The target is a bacterial S-adenosylmethionine decarboxylase.

Target sequence: MKNSPHEHHHDVFGQELVLNLVDCDPKKISSKKEIQKFVIELCDDVIHMKRYGKALIPHFGHNNPMTSGYSLVQLIETSSVTAHFSELKRSVYLNIFSCAWFDHDKAAAFCKKFFRAKRVEMNLLIRT

Starting antibody Fv, with heavy chain (HC) and light chain (LC) each numbered sequentially: VH: EVQLVQSGAEVKKPGESLKISCKGSGYTFTDFYIHWVRQAPGQRLEWMGSIDAETGETAYNQKFKDRFVFSLDTSVSTAYLQISSLKAEDTAVYYCARIRALALDYWGQGTTVTVSS VL: DIQMTQSPSSVSASVGDRVTITCSASQGEIGALNWYQQKPGKAPKLLIYHASLLESGVPSRFSGSGSGTDFTLTISSLQPEDFATYYCQYLVEGSSTFGGGTKLEIK

Modelled complex:
Amino acid sequence: MKNSPHEHHHDVFGQELVLNLVDCDPKKISSKKEIQKFVIELCDDVIHMKRYGKALIPHFGHNNPMTSGYSLVQLIETSSVTAHFSELKRSVYLNIFSCAWFDHDKAAAFCKKFFRAKRVEMNLLIRT
Amino acid sequence: EVQLVQSGAEVKKPGESLKISCKGSGYTFTDFYIHWVRQAPGQRLEWMGSIDAETGETAYNQKFKDRFVFSLDTSVSTAYLQISSLKAEDTAVYYCARIRALALDYWGQGTTVTVSS
Amino acid sequence: DIQMTQSPSSVSASVGDRVTITCSASQGEIGALNWYQQKPGKAPKLLIYHASLLESGVPSRFSGSGSGTDFTLTISSLQPEDFATYYCQYLVEGSSTFGGGTKLEIK
């Protein structure tokens, strides 16, 4: 974890930022190229976590209006970024789990801006 | 190059049966559902139903729940439409199409079926 | 079940004209509205999906709009190859419905 004296608690393993991005740009959330760019920028420039391997960005739910869209799994060293991109709801359901500290407000702001979401719903989970 | 290639035209008498094939190529066949669409002469497109190319699970338009059976042979990337007890009103062009991202992005060329006494 | 009302049933137009075709669903559900072009003797071709997204390789003179129950396909400057029949399709979980079609003819 990044060394911040007032954020360090005994028995804390890590944190998970849980985001709902609401009313996103449909062209960005339905583009594999944009999603790849997003996860690279998020990991490298925003949360500063080393990516392990290539992100998995498959498209699923081709016959299901509720779930049609891309999924994302990017391993980062000791942690992960996962997401689902709902094409018809124009929403993104995103999880950033890390054993190392990251600025969750900065991460949420980046995600909102990248996908041009009109609103973000956020929960931070402490993993013990 | 995604393609769906259907079997050739059929001329049948009432009471007979037929089986239309739809062979997919240029993509992973089991990743997508196949939809079946009918078009009687001079008429609108009519959705008949779908089949999950991975599991074989089907959904039928209630109008086509009798006499019409969807099936698969995934070893040859092929979907089938079987019509039994043919009637003159079954005269139509039958299309298969692939669904991707909630849209029918590739269609077969159609199979013309003529049922006459 | 959802009924689709497509209008007009036919339209006569000249090259260069702007043409508008509408589809209305009898009720709103979470579903996808798509537009197809069909030329005589040919299979339909996808033009617009999810009401407003242009399929790859389709000319930009085609556009779609609408949400909920009311949807519009627009051809901004009609070309000779655009004379065809156009269908909307509304796809919901477990079913789909096509509109009645719009035959676009040369004037």
């Amino acid at each position: 974890m990044k060394n911040s004296p007032h954020e360090h608690h005994h028995d804390v393993f890590g944190q998970e930022l849980v985001l709902n991005l609401v009313d996103c740009d449909p062209k960005k959330i339905s583009s594999k190229k944009e999603i790849q760019k997003f996860v690279i920028e998020l990991c490298d420039d925003v949360i500063h976590m080393k990516r392990y391997g290539k992100a998995l960005i498959p498209h699923f739910g081709h016959n299901n209006p509720m779930t049609s869209g891309y999924s994302l799994v990017q391993l980062i060293e000791t942690s992960s970024v996962t997401a689902h991109f709902s094409e018809l709801k124009r929403s993104v359901y995103l999880n950033i789990f890390s054993c190392a500290w990251f600025d969750h407000d900065k991460a949420a702001a980046f995600c909102k801006k990248f996908f041009r979401a009109k609103r973000v719903e956020m929960n931070l989970l402490i993993r013990t | 190059e995604v393609q769906l290639v259907q079997s050739g035209a059929e001329v049948k008498k009432p009471g007979e049966s037929l089986k239309i094939s739809c062979k997919g190529s240029g993509y992973t066949f089991t990743d997508f559902y196949i939809h079946w669409v009918r078009q009687a002469p001079g008429q609108r497109l009519e959705w008949m139903g779908s089949i999950d190319a991975e599991t074989g699970e089907t959904a039928y338009n209630q109008k086509f729940k009798d006499r019409f059976v969807f099936s698969l042979d995934t070893s040859v990337s092929t979907a089938y439409l079987q019509i039994s007890s043919l009637k003159a009103e079954d005269t139509a062009v039958y299309y298969c199409a692939r669904i991707r991202a909630l849209a029918l992005d590739y269609w077969g060329q159609g199979t013309t079926v003529t049922v006459s006494s | 079940d959802i009924q689709m009302t497509q209008s007009p049933s036919s339209v006569s137009a000249s090259v260069g004209d702007r043409v508008t075709i509408t589809c209305s669903a009898s009720q709103g559900e979470i579903g996808a509205l798509n537009w197809y072009q069909q030329k005589p003797g040919k299979a339909p071709k996808l033009l617009i999906y999810h009401a407003s997204l242009l399929e790859s390789g389709v000319p930009s003179r085609f556009s779609g709009s609408g949400s909920g129950t009311d949807f519009t396909l627009t051809i901004s400057s009609l070309q000779p190859e655009d004379f065809a029949t156009y269908y909307c399709q509304y796809l919901v979980e477990g079913s789909s419905t096509f509109g009645g079609g719009t035959k676009l003819e040369i004037k």

All structures and binding effects here are predictions from modelled interfaces, not measurements.

The first design changes H to K at LC position 50, in CDR-L2, and is disfavored by the calculation. The histidine packs against target L88. Lysine keeps that contact and adds a salt bridge to target E87, while LC I30 also reaches L88. The added contacts do not explain the setback, though confining a flexible, charged side chain may cost more than the bridge returns.

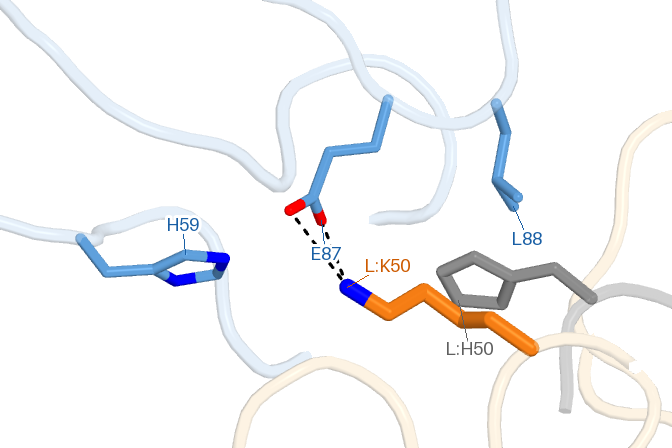
H to K at LC position 50 near target H59, E87 and L88, with the old side chain gray, the new one orange and target residues blue. Here and below, any dashes link polar atoms that lie close in one sampled model; the text goes by what most predictions agree on, which may be fewer bonds.

Next, R to F at HC position 100 (CDR-H3) comes with A to I at LC position 51 (CDR-L2). The pair is predicted to be beneficial and becomes the current lead. The arginine has no stable partner, whereas phenylalanine lies against K27 and S30 on a target helix, where a neutral ring plausibly suits the lysine better than another positive charge. LC position 51 makes no lasting contact either way, but the edits are not tested apart. Elsewhere, LC Y49 gains target K27, HC L102 trades target S68 for E87, LC H50 leaves target L88, and HC H35 loses its hydrogen bond to target N63.

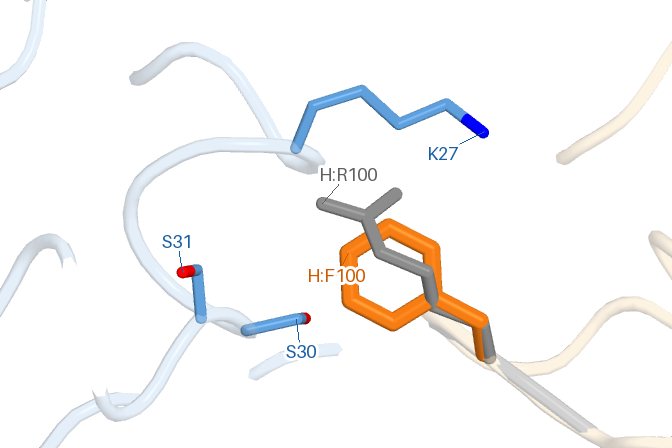
R to F at HC position 100 near target K27, S30 and S31, with the old binder superposed on the new pose.

Changing L to Y at LC position 53, in CDR-L2, is predicted to be deleterious. Both side chains rest on target P26 and R90, and tyrosine adds a hydrogen bond to R90. The contacts alone would not suggest a loss; perhaps leucine's shape fits better here.

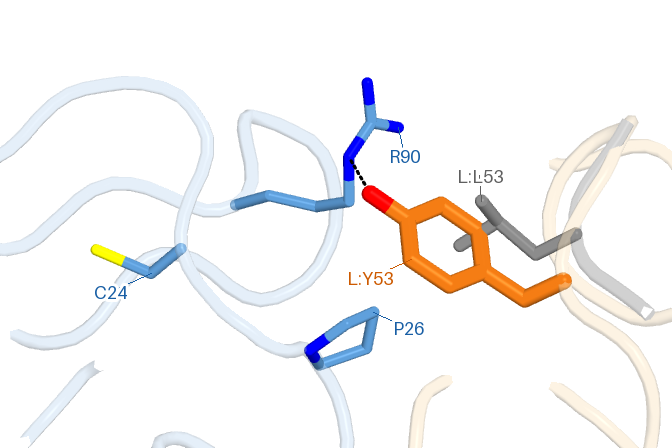
L to Y at LC position 53, beside target C24, P26 and R90.

A to F at HC position 101 (CDR-H3), together with L to Y at LC position 91 (CDR-L3), is strongly disfavored. In the current lead, the alanine just grazes target P26, S30 and E87, and the leucine grazes target P65. With both rings present, the model cannot place the antibody reliably. Crowding is plausible, but either edit could be responsible.

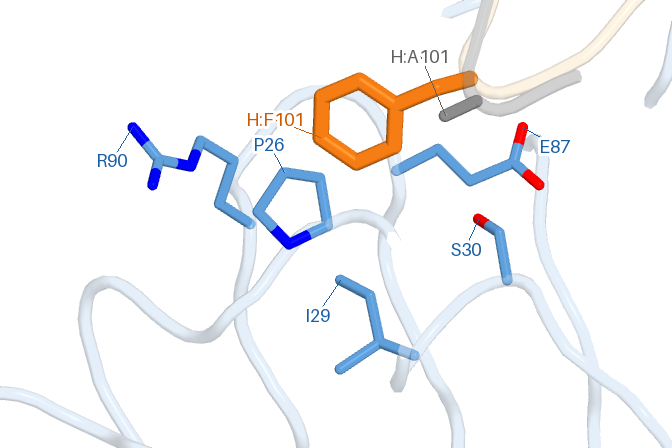
A to F at HC position 101, among target P26, I29, S30, E87 and R90.

D to Q at HC position 52, in CDR-H2, is favored by the calculation and joins the two retained edits in the current lead. Aspartate makes no persistent contact, and glutamine only brushes target H59. More happens in CDR-H1: HC Y33 packs against H59, and HC D31 packs against target K32 and forms a backbone hydrogen bond with target Y70. HC L102 releases target P65. The benefit is probably indirect, with the longer, neutral side chain letting the neighboring loop settle.

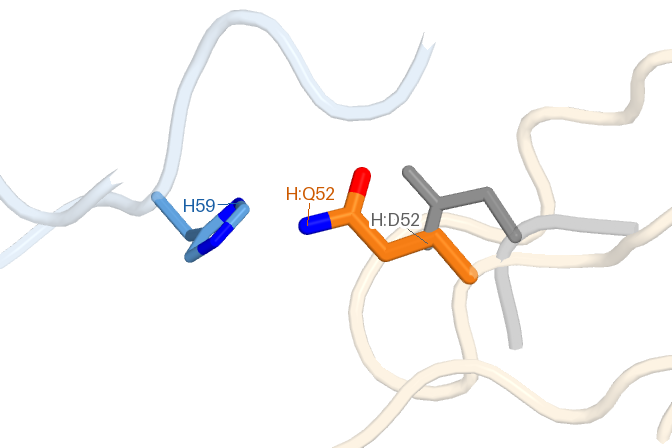
D to Q at HC position 52, next to target H59.

A design with only A to H at HC position 101 is predicted to be severely deleterious. Alanine's methyl group sits against target P26, and with histidine no dependable pose emerges. This suggests that the position has too little room for a ring, which would also fit the phenylalanine result.

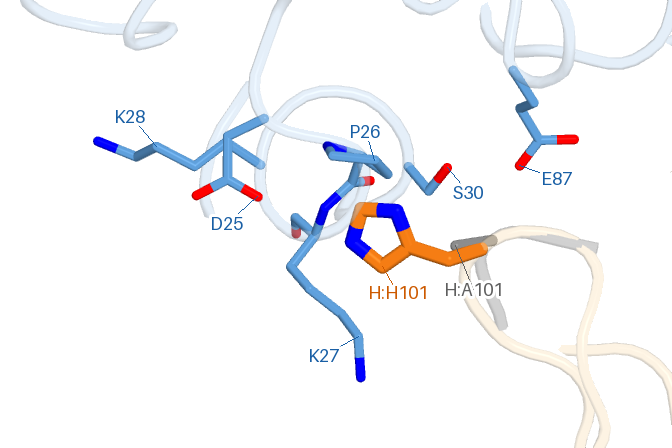
A to H at HC position 101, superposed on the earlier pose near target P26, K27, S30 and E87.

The calculation disfavors T to V at HC position 28 (CDR-H1) combined with L to F at LC position 91. Threonine hydrogen-bonds to target K33; valine, similar in shape but lacking the hydroxyl, loses touch. Phenylalanine reaches target P65, which leucine no longer holds. The missing hydrogen bond is a reasonable suspect, although the ring may also contribute.

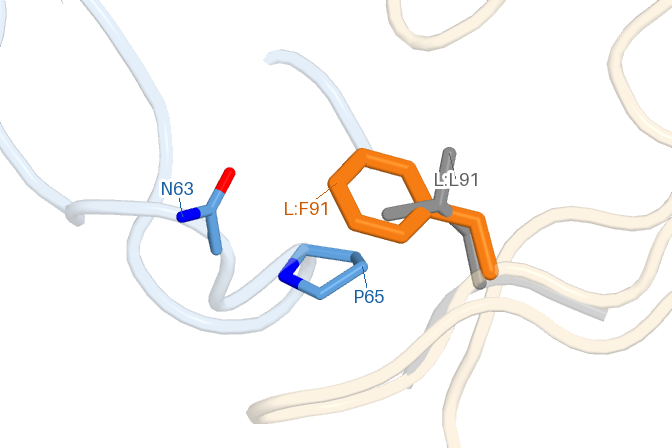
L to F at LC position 91, near target N63 and P65.

On its own, L to I at LC position 91 is predicted to be neutral, so the current lead stays. Isoleucine picks up packing against target P65 where leucine has none. Simply touching this loop proline seems to earn little.

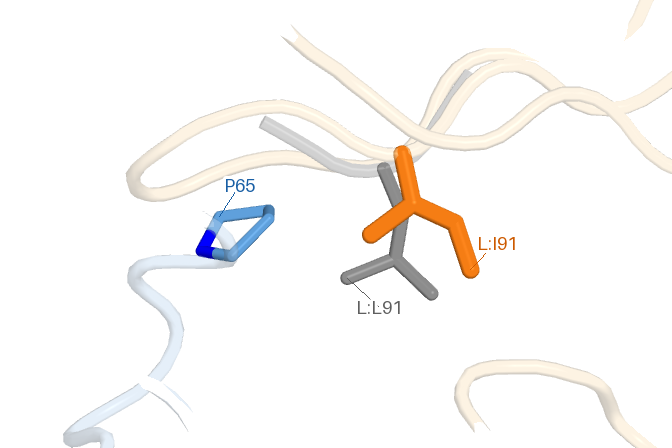
L to I at LC position 91, beside target P65.

Pairing H to T at HC position 35 (CDR-H1) with E to R at LC position 93 (CDR-L3) also comes out neutral in the calculation and is not kept. Neither histidine nor threonine engages the target consistently. Arginine packs against target N64 just as glutamate does, suggesting that a long side chain of either charge can serve there.

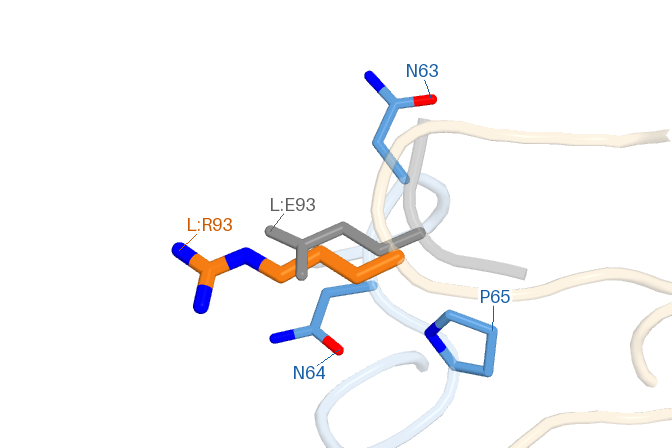
E to R at LC position 93, near target N63, N64 and P65.

L to S at HC position 102, in CDR-H3, is heavily disfavored. Leucine packs against E87 and L88 in a target loop, and serine leaves the model without a reliable binding arrangement. A small polar group cannot cover the same surface, so this hydrophobic contact is probably an anchor.

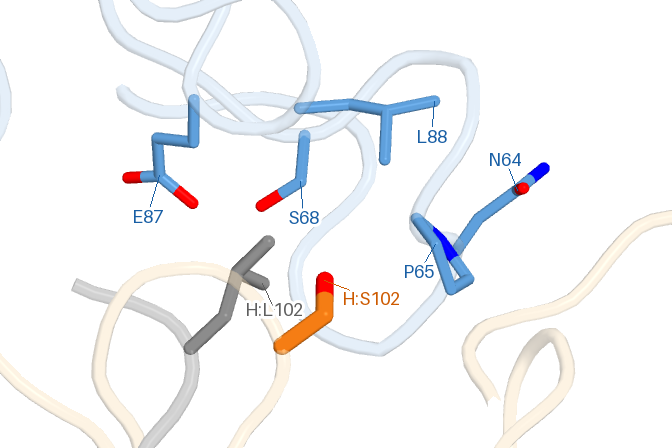
L to S at HC position 102, with target N64, P65, S68, E87 and L88.

Two CDR-H3 edits, I to F at HC position 99 and F to N at HC position 100, together are predicted to be highly deleterious. The isoleucine has no regular target contact, but HC F100 covers target K27, S30 and S31. The variant yields no trustworthy pose. Losing that aromatic face is a likely cause, though extra bulk at position 99 could also distort the loop.

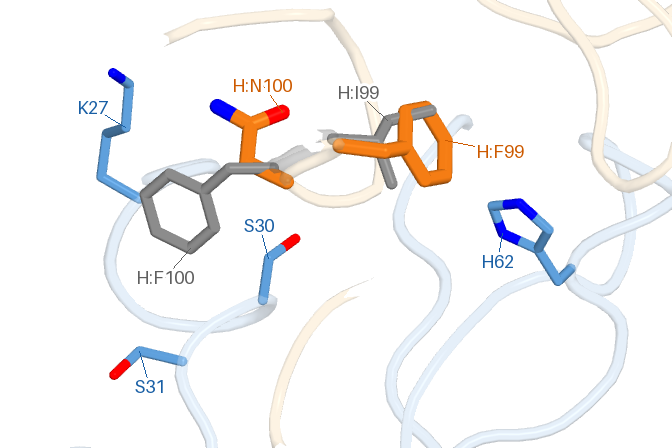
I to F at HC position 99 and F to N at HC position 100, superposed on the earlier pose near target K27, S30, S31 and H62.

E to P at HC position 54 (CDR-H2) with Y to L at LC position 49 (framework) is strongly disfavored by the calculation. The glutamate skims target K32 and the tyrosine packs against target P26 and K27; neither replacement holds a contact. HC D31 and HC Y33 also lose their partners, while HC L102 regains target P65. Leucine may lack tyrosine's reach, or proline may reshape CDR-H2; the pair cannot tell us which matters.

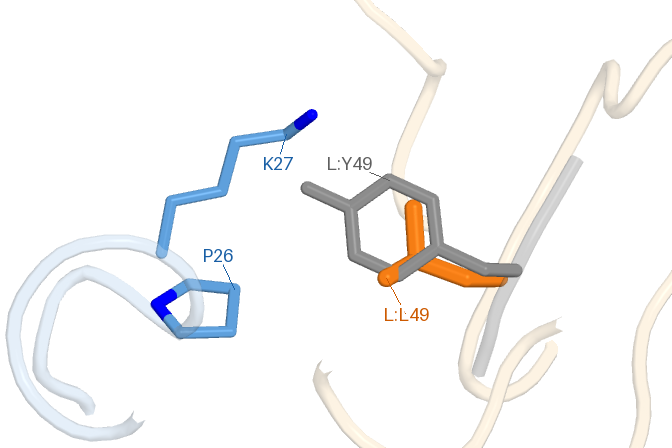
Y to L at LC position 49, beside target P26 and K27.

For L to W at LC position 53, the predicted effect is large and deleterious. Tryptophan keeps leucine's contact with target P26 and adds target D25. Across the interface, however, HC D31 lets go of target K32 and Y70, and HC Y33 of target H59. The bulky indole may tilt the antibody, buying local packing at the heavy chain's expense.

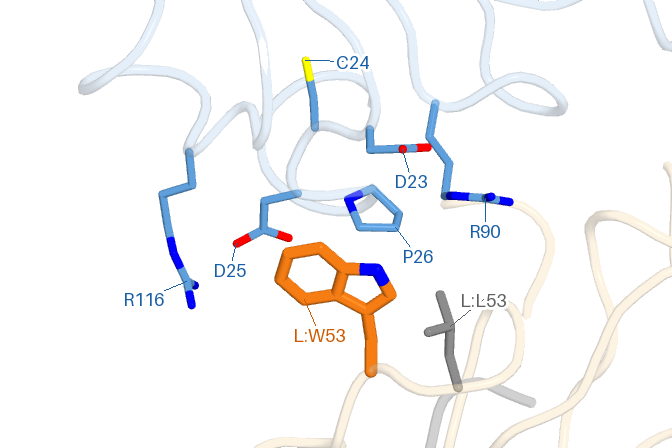
L to W at LC position 53, near target D25, P26 and R90.

I to M at LC position 30 (CDR-L1) plus L to S at LC position 91 is predicted to be neutral, leaving the current lead unchanged. Isoleucine packs against target M66 and L88, and methionine keeps only M66. Serine, like leucine, has no firm contact. Unless the edits offset each other, both sites appear fairly tolerant.

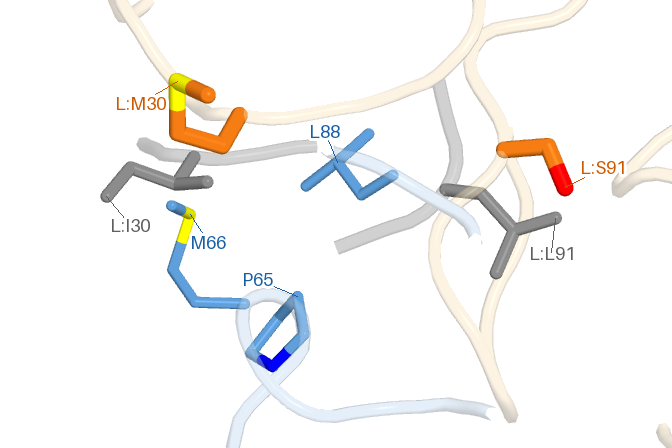
I to M at LC position 30 and L to S at LC position 91, near target P65, M66 and L88.

The calculation sharply disfavors A to Q at HC position 101 with L to K at LC position 53. Both original residues pack against target P26, and the variant has no well-defined pose. Long polar side chains probably suit the proline's nonpolar ring poorly. The edits are not separated, but every enlargement tried at position 101 accompanies the same loss of pose.

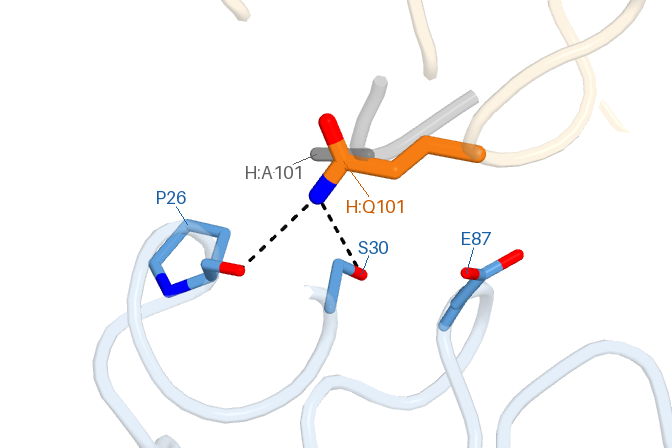
A to Q at HC position 101, near target P26, S30 and E87.

Reverting F to R at HC position 100, alongside E to S at LC position 93, is predicted to be very deleterious. Position 100 leaves target K27, S30 and S31 and merely brushes target H62 and Y70, while position 93 gives up target N64 for a glancing contact with P65. The antibody shifts: HC D31 loses its contacts, HC Y33 moves from target H59 to N63, and the starting contacts of HC H35 with N63 and HC L102 with target P65 return. This is consistent with phenylalanine holding the newer pose, although serine may share the responsibility.

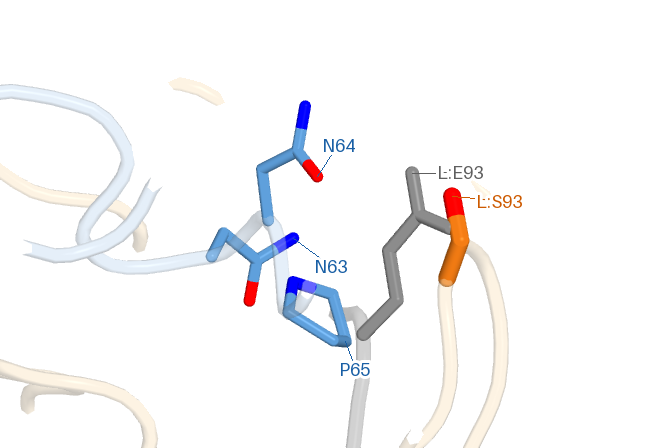
E to S at LC position 93, near target N63, N64 and P65.

L to N at LC position 53 is disfavored by the calculation. Leucine packs against target P26, whereas asparagine only just reaches target R90. Taken with tyrosine, tryptophan and lysine, this suggests a site that prefers a medium-sized aliphatic side chain.

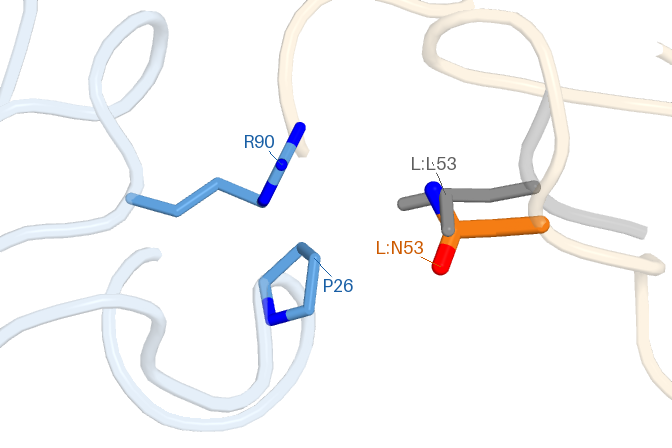
L to N at LC position 53, beside target P26 and R90.

The best design overall carries R to F at HC position 100, D to Q at HC position 52 and A to I at LC position 51. It is strongly favored over the start by the calculation, though its modelled interface is only moderately certain.

Final sequence: VH: EVQLVQSGAEVKKPGESLKISCKGSGYTFTDFYIHWVRQAPGQRLEWMGSIQAETGETAYNQKFKDRFVFSLDTSVSTAYLQISSLKAEDTAVYYCARIFALALDYWGQGTTVTVSS VL: DIQMTQSPSSVSASVGDRVTITCSASQGEIGALNWYQQKPGKAPKLLIYHISLLESGVPSRFSGSGSGTDFTLTISSLQPEDFATYYCQYLVEGSSTFGGGTKLEIK

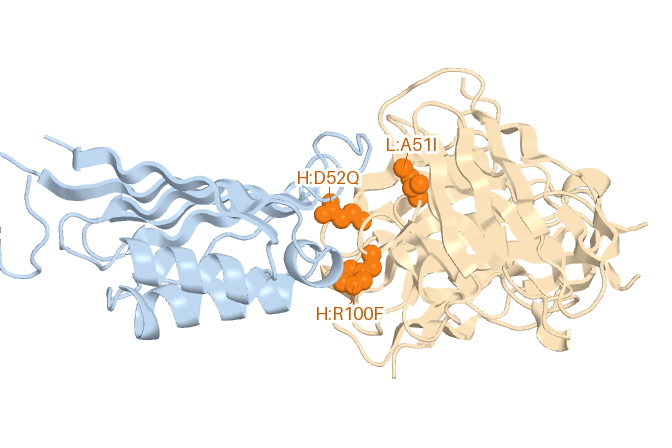
The final complex, with the target pale blue, the binder pale orange and the side chains that differ from the start as orange spheres.

Against this target, the predictions favor close, largely nonpolar packing around its P26, K27 and S30 helix and its E87 and L88 loop. That means an aromatic ring at HC position 100, a very small residue at HC position 101, leucine at HC position 102 and LC position 53, and probably tyrosine at LC position 49. Glutamine is preferred to aspartate at HC position 52, apparently helping HC D31 meet target K32 and Y70 and HC Y33 meet target H59. Also worth preserving are the HC T28 hydroxyl for target K33, LC H50 against target R90 and the modelled, though untested, salt bridge from LC E55 to target K27.

The light-chain positions facing target N64, P65 and M66 seem more forgiving, although both designs with a ring at LC position 91 are disfavored. The predictions argue against added bulk or polarity beside target P26, against shrinking HC F100 or HC L102, and against counting on a new salt bridge or hydrogen bond alone to improve a design.